Interviewer: What is the target, and where does the binder sit?

Designer: The target is BamE, an outer membrane protein assembly factor from Desulfovibrio aminophilus. The binder, a nanobody, is modelled against a surface made mostly of beta strands. The structures and binding effects described here are all predictions, not measurements.

Interviewer: The target sequence is: MLPAVSSPRGVRLGMSRDEAARLLGAPMLETPSRLYYGQTLKIPMDHESREHYSRLQPNFTDDDAWFYEERTIIVRLDKGRVSSFTLCRVTST

The starting nanobody is: QVKLEESGGGSVQAGGSLRLSCAASGHLVRLNVMGWFRQVPGKEREGVARITSLDGETWYADSVRDRFTISQDNAKNTVYLQMNSLKLEDTAIYYCTLINYYFRGGNSSTTVWGQGTQVTVSS

Structure prediction before any mutation:
Amino acid sequence: MLPAVSSPRGVRLGMSRDEAARLLGAPMLETPSRLYYGQTLKIPMDHESREHYSRLQPNFTDDDAWFYEERTIIVRLDKGRVSSFTLCRVTST
Amino acid sequence: QVKLEESGGGSVQAGGSLRLSCAASGHLVRLNVMGWFRQVPGKEREGVARITSLDGETWYADSVRDRFTISQDNAKNTVYLQMNSLKLEDTAIYYCTLINYYFRGGNSSTTVWGQGTQVTVSS
């Protein structure tokens, strides 16, 4: 579905650059044809993952028991209007 | 700590070519920008070219567009600047830059500068 895949925080194809930035906030990096946004989501480890990583790391504690999902949104602009989105996700510890 | 190793500068006659290289060592994040600024002594630094690591988008100053090409080899954390059809006004110290954009702990960025490489174009 277009809204579920391509519509973060209500941004739609055809919007002006300024309206997209109003909805998403100031971009982390902007070029004439791209707006780049990033966020990190903190996800608690399940029990099996905690046991796994506790054996790999000396001094592992509850403060270490998180996965981090880094999400990057690339808003592509054509003549100042949103032409496409790309969502990139990477999970790390 | 991220470090930049620059190479490829030197002297060349007008109309000639040079290729600059900049290799980054240390921790790079997924969204980073590498590129070059240049400076003529006594003047402010000006941007020349840059490339965004995540998607390879490039930017060029109007004064070098169509003569210079920036490219990347992400496996080696290295960017290259191919400088063709060099002019006297391209004479400058060229500084490689790296900007890391961090998402964790709030949005922030860091900038690293290379030591600079002299490019001299003579007639």
């Amino acid at each position: 579905m277009l809204p579920a895949v391509s519509s973060p925080r209500g941004v739609r194809l055809g919007m002006s650059r300024d309206e997209a930035a109003r909805l998403l906030g100031a971009p982390m990096l902007e070029t004439p044809s791209r707006l780049y946004y990033g966020q990190t989501l903190k996800i608690p480890m399940d029990h099996e993952s905690r046991e796994h990583y506790s054996r790999l790391q000396p001094n592992f504690t509850d403060d270490d028991a998180w996965f981090y999902e880094e999400r990057t949104i690339i808003v592509r602009l054509d003549k100042g209007r949103v032409s496409s989105f790309t969502l990139c996700r990477v999970t790390s510890t | 700590q991220v470090k930049l190793e620059e190479s490829g500068g030197g002297s060349v006659q007008a109309g000639g070519s040079l290729r600059l290289s900049c290799a980054a060592s240390g921790h790079l994040v997924r969204l980073n920008v590498m590129g070059w600024f240049r400076q003529v002594p006594g003047k402010e630094r000006e941007g020349v070219a840059r490339i965004t690591s995540l998607d390879g988008e490039t930017w060029y100053a109007d004064s070098v567009r169509d003569r210079f090409t920036i490219s990347q080899d992400n496996a080696k954390n290295t960017v290259y600047l191919q400088m063709n059809s060099l002019k006297l006004e391209d004479t400058a110290i060229y500084y490689c830059t790296l900007i890391n954009y961090y998402f964790r702990g709030g949005n922030s960025s860091t900038t690293v500068w290379g030591q600079g490489t002299q490019v001299t174009v003579s007639s």

Numbering runs sequentially along each chain, not by an antibody scheme. Each candidate is built on, and compared with, the best design so far, the baseline. Does Y101N hurt binding?

Designer: Yes, predicted binding suffers badly. Tyr101, in the binder's CDR3 loop, rests against BamE's Met28 and Leu29. With asparagine, the nanobody has no reliable placement. A small polar side chain probably cannot cover that hydrophobic patch as the ring does.

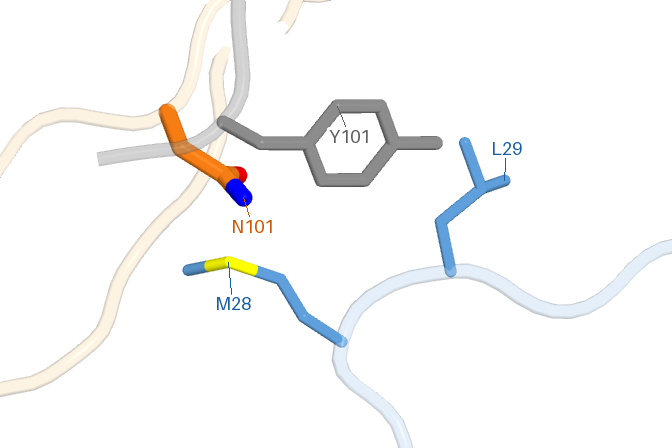
Y101N laid onto the baseline pose, with the old side chain gray, the new one orange, and target residues Met28 and Leu29 blue. Only one of the repeated predictions is pictured each time, with dashes for its possible hydrogen bonds; some don't hold up in repeat predictions, and the text doesn't count them.

Interviewer: After Y101F and N107F, does binding go down?

Designer: Yes, it is predicted to fall sharply. The binder's Tyr101 and Asn107 both touch BamE's Met28, and the candidate finds no convincing pose. Either the lost hydroxyl or the added bulk at 107 could be responsible.

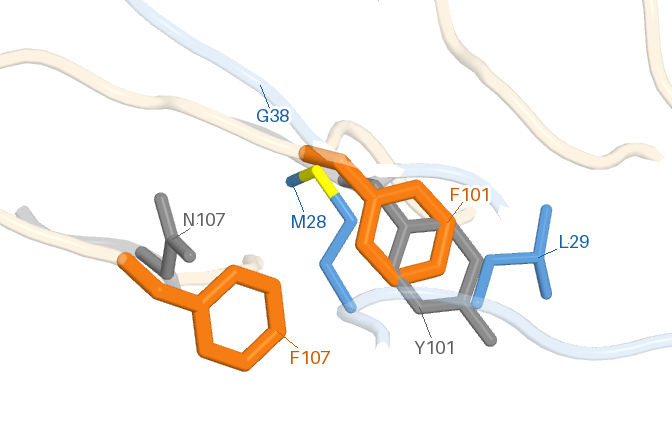
Y101F and N107F beside target residues Met28, Leu29 and Gly38.

Interviewer: Suppose D55W and E57W were introduced. What would happen?

Designer: Binding would probably weaken greatly. In CDR2, Asp55 forms a salt bridge with BamE's Arg34 and a hydrogen bond to its Tyr36, while Glu57 hydrogen bonds to the target's Thr31, Ser33 and Tyr36. Tryptophans remove both charges and add bulk, plausibly explaining why no dependable pose emerges.

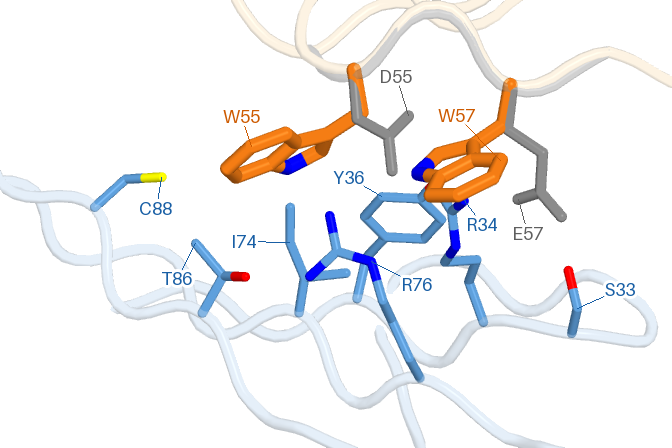
D55W and E57W laid onto the baseline pose, near target residues including Ser33, Arg34, Tyr36 and Ile74.

Interviewer: Does E57D hurt binding?

Designer: No, it is predicted to help. Aspartate keeps the hydrogen bond to BamE's Thr31, gives up those to Ser33 and Tyr36, and gains a salt bridge with Arg34. The shorter side chain seems to position the same charge better. This becomes the baseline.

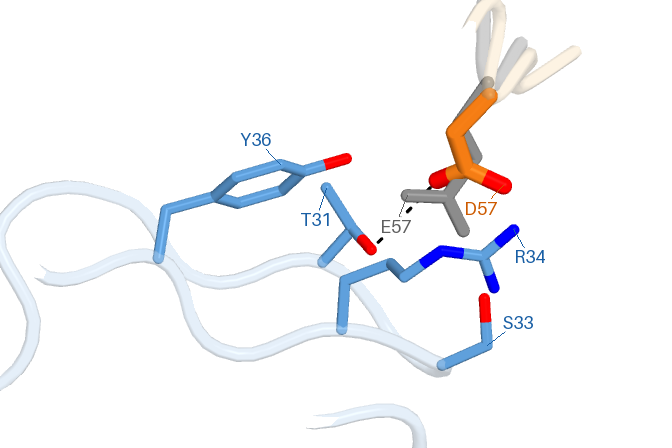
E57D with target residues Thr31, Ser33, Arg34 and Tyr36.

Interviewer: With R30L, L54H and F103L, does binding drop?

Designer: Yes, steeply in the prediction, and the pose becomes uncertain. In the baseline, the binder's Arg30 pairs with BamE's Glu70, Leu54 touches the target's Thr72 and Ile74, and Phe103 lies across its Met28, Tyr37, Gly38, Gln39 and Glu70. A charge, an aliphatic contact and a broad ring disappear together, so the blame cannot be divided.

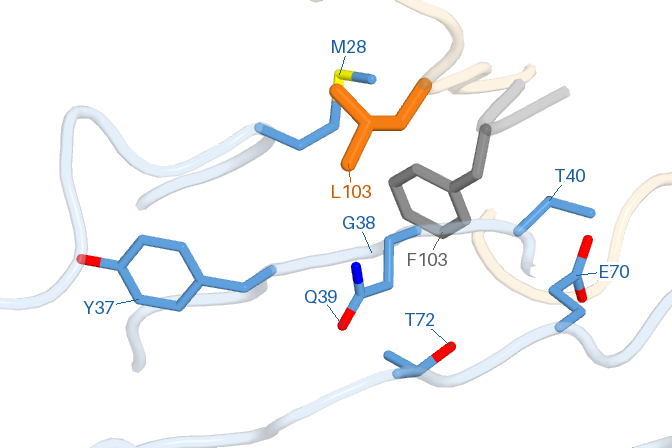
F103L laid onto the baseline pose, near target residues including Met28, Tyr37, Gly38, Gln39 and Glu70.

Interviewer: What would happen with D55E, F103Y and R104M?

Designer: Binding would probably weaken. The binder's Glu55 bridges to BamE's Arg76 as well as Arg34, but loses the hydrogen bond to Tyr36. In CDR3, Tyr103 retains only the target's Met28, and Met104 loses arginine's contacts with the target's Tyr68 and Ser92. The gains around CDR2 apparently cannot offset these losses.

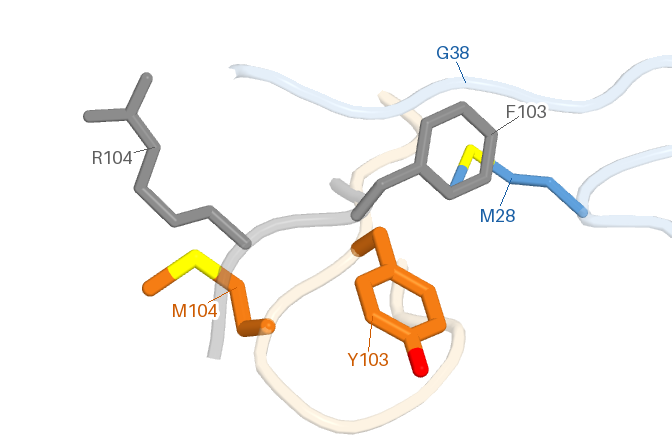
F103Y and R104M near target residues Met28 and Gly38, with the old binder laid onto the new pose.

Interviewer: Do T52V and S109T hurt binding?

Designer: No, predicted binding is essentially unchanged. Valine replaces threonine's hydroxyl with a methyl and touches BamE's Leu29 as well as Tyr36. Binder position 109 makes no lasting contact either way. An added contact need not bring a gain, and neither mutation is kept from this candidate.

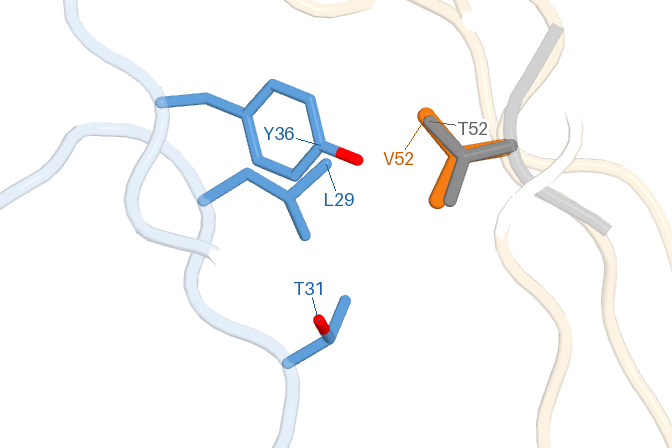
T52V with target residues Leu29, Thr31 and Tyr36.

Interviewer: After V29S, R30N and T52V, does binding go down?

Designer: No, it is predicted to go up. In CDR1, Asn30 hydrogen bonds to BamE's Glu70, replacing arginine's salt bridge there and its contact with Val90, while Ser29 stays off the interface. The binder's Val52 again reaches the target's Leu29, and its Leu54 picks up the target's Cys88. Since T52V did little alongside S109T, the CDR1 changes may matter, though neither is isolated. All three enter the baseline.

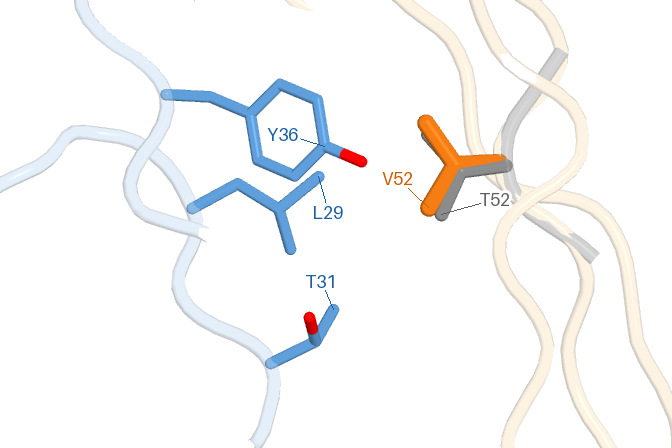
T52V beside target residues Leu29, Thr31 and Tyr36.

Interviewer: Suppose S53T and T111E were added. What then?

Designer: Binding would likely improve. Neither position touches BamE steadily, before or after. Elsewhere, the binder's Asp55 and Trp59 settle against the target's Arg34 and Thr31 respectively, while its Leu54 leaves the target's Ile74. CDR2 may be adjusting, but the contacts give no direct explanation. Both mutations are carried forward.

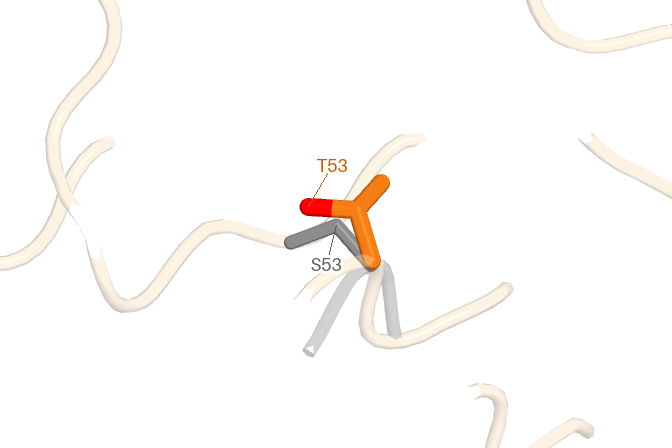
S53T, with no target residue near enough to draw.

Interviewer: Does S109T alone hurt binding?

Designer: No, computed binding stays about level. Threonine just grazes BamE's Met28, where serine has no steady contact, and the binder's Phe103 loses touch with the target's Tyr37. The baseline keeps Ser109.

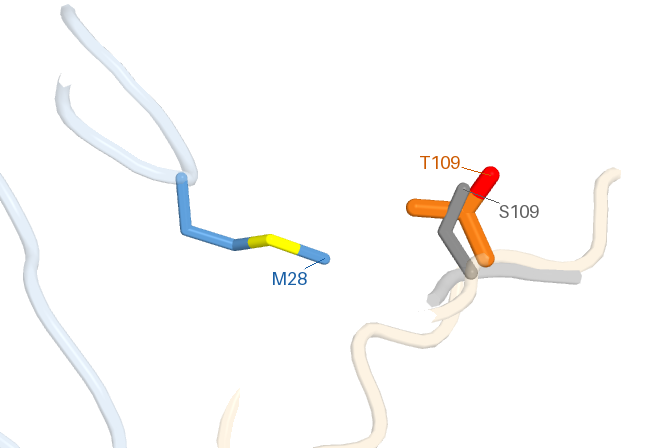
S109T beside target residue Met28.

Interviewer: With N30K, N107D and S109F, does binding fall?

Designer: Yes, the predicted fall is large. The binder's Lys30 touches BamE's Val90 instead of hydrogen bonding to Glu70. In CDR3, Asp107 still meets the target's Met28, and Phe109 finds no steady partner. The binder's Arg104 gains a salt bridge with that glutamate, but it, Trp59 and Phe103 each lose some packing. The missing hydrogen bond, or a charge beside methionine, may contribute.

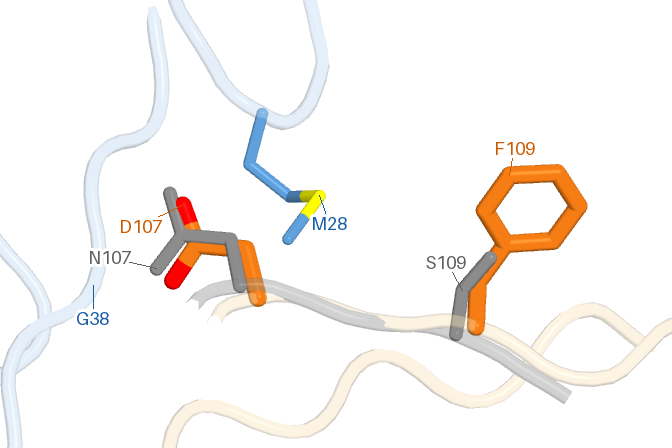
N107D and S109F with target residues Met28 and Gly38.

Interviewer: What would N100Q do?

Designer: Probably very little. Neither amide makes lasting contact with BamE, so the extra length seems to have nothing to act on. The baseline stands.

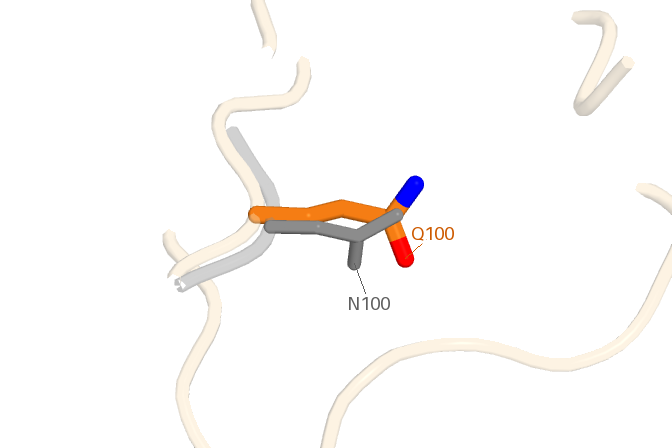
N100Q, with no target residue near enough to draw.

Interviewer: Do L31F, L54P and S109K hurt binding?

Designer: Yes, severely, according to the prediction. The binder's Phe31 adds BamE's Met28 to its contacts with Leu29 and Tyr36, while binder position 109 stays out of contact. In CDR2, Pro54 loses the target's Thr72, Asp55 its packing against the target's Arg34, and Asp57 a hydrogen bond that this baseline makes to the target's Ser33. Proline may distort the loop, though it is not tested alone.

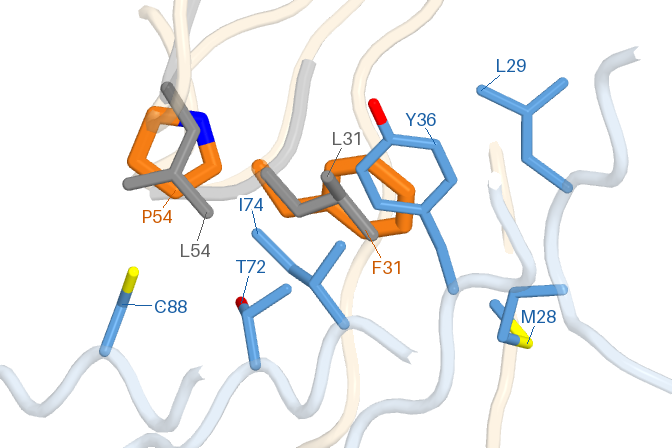
L31F and L54P with target residues including Met28, Leu29, Tyr36, Thr72 and Cys88.

Interviewer: After V33I and Y101N, does binding go down?

Designer: Yes, modelled binding drops a long way. The binder's Ile33 touches BamE's Leu29 just as valine does, but its Asn101 trades that leucine for the target's Gly38, keeping Met28. The pose shifts, and the binder's Val52, Trp59 and Phe103 lose contacts. Y101N is the likelier cause, given its earlier result alone.

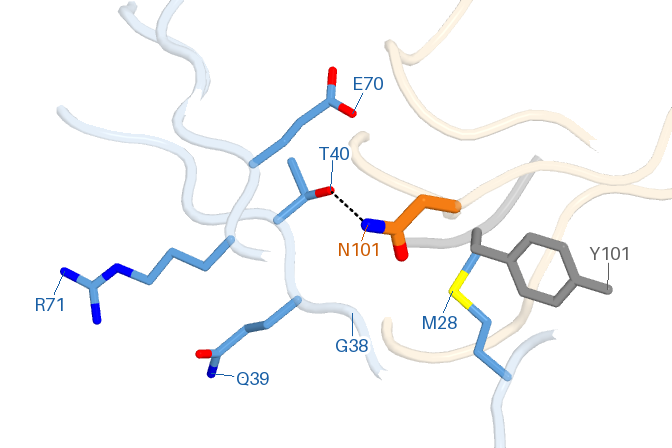
Y101N near target residues including Met28, Gly38 and Glu70, with the old binder laid onto the new pose.

Interviewer: Suppose L54T, Y101F and F103Q came together. What would happen?

Designer: Binding would probably be much weaker. The binder's Phe101 still covers BamE's Met28 and Leu29. But Thr54 gives up the target's Thr72 and Cys88 for a faint touch on Ile74, and Gln103 exchanges a broad footprint for a brush with the target's Thr40. Lost hydrophobic packing is a plausible cause, although the missing tyrosine hydroxyl could also matter.

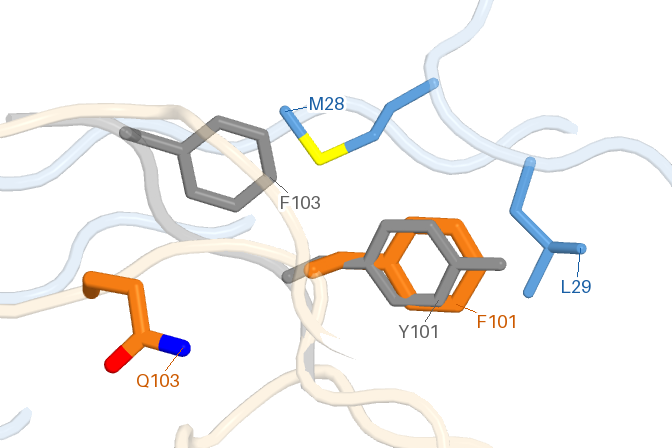
F103Q and Y101F near target residues Met28 and Leu29, with the old binder laid onto the new pose.

Interviewer: Do N30Y and Y101L hurt binding?

Designer: Yes, a large loss is expected. The binder's Tyr30 lies against BamE's Cys88 and Val90, without the hydrogen bond to Glu70. Leu101 still reaches the target's Met28 and Leu29, yet the binder's Trp59, Phe103 and Arg104 lose some packing. Touching the same residues may not mean fitting them equally well, but either mutation could be responsible.

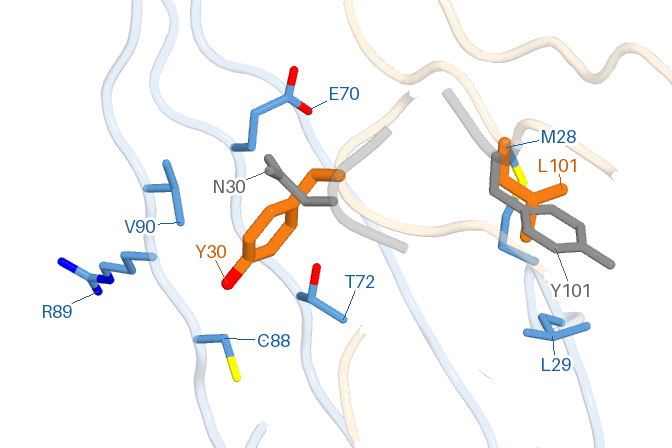
N30Y and Y101L with target residues including Met28, Leu29, Glu70, Cys88 and Val90.

Interviewer: Which design is best overall?

Designer: The one carrying V29S, R30N, T52V, S53T, E57D and T111E. Its predicted binding is far better than the starting nanobody's, with moderate confidence in the interface. Its sequence is: QVKLEESGGGSVQAGGSLRLSCAASGHLSNLNVMGWFRQVPGKEREGVARIVTLDGDTWYADSVRDRFTISQDNAKNTVYLQMNSLKLEDTAIYYCTLINYYFRGGNSSTEVWGQGTQVTVSS

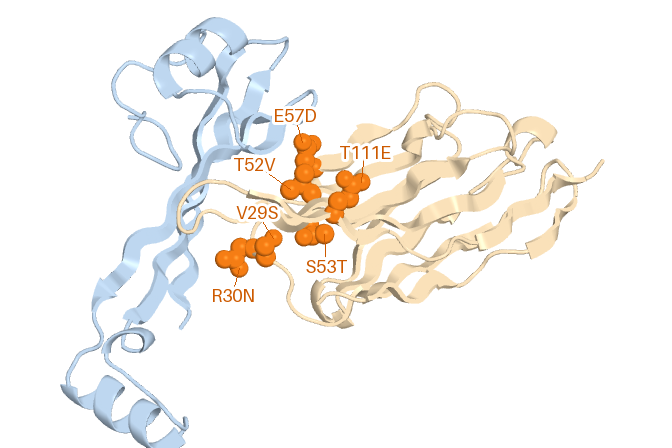
The whole final complex, with the target pale blue, the binder pale orange, and side chains that differ from the start as orange spheres.

Interviewer: What does this target want from a binder?

Designer: The predictions favor short acidic side chains at binder positions 55 and 57, facing BamE's Arg34 and hydrogen bonding to nearby hydroxyls. The evidence is cleanest at 57, where aspartate outperforms glutamate as a single change.

In CDR3, they favor Tyr101 over the target's Met28 and Leu29, and Phe103 across the target's surface around Gly38, supported by the binder's Arg104 and Asn107. Every candidate replacing either ring fares worse, though only Y101N is tested alone.

Around these, the preferred design uses aliphatic side chains at binder positions 31, 33 and 52 against BamE's Leu29, leucine at 54 against its Thr72 and Cys88, and asparagine at 30 to hydrogen bond with its Glu70.

The predictions argue against asparagine at binder position 101. More tentatively, because the mutations come in groups, they discourage tryptophans at 55 and 57, proline or polar residues at 54, and giving up the phenylalanine at 103.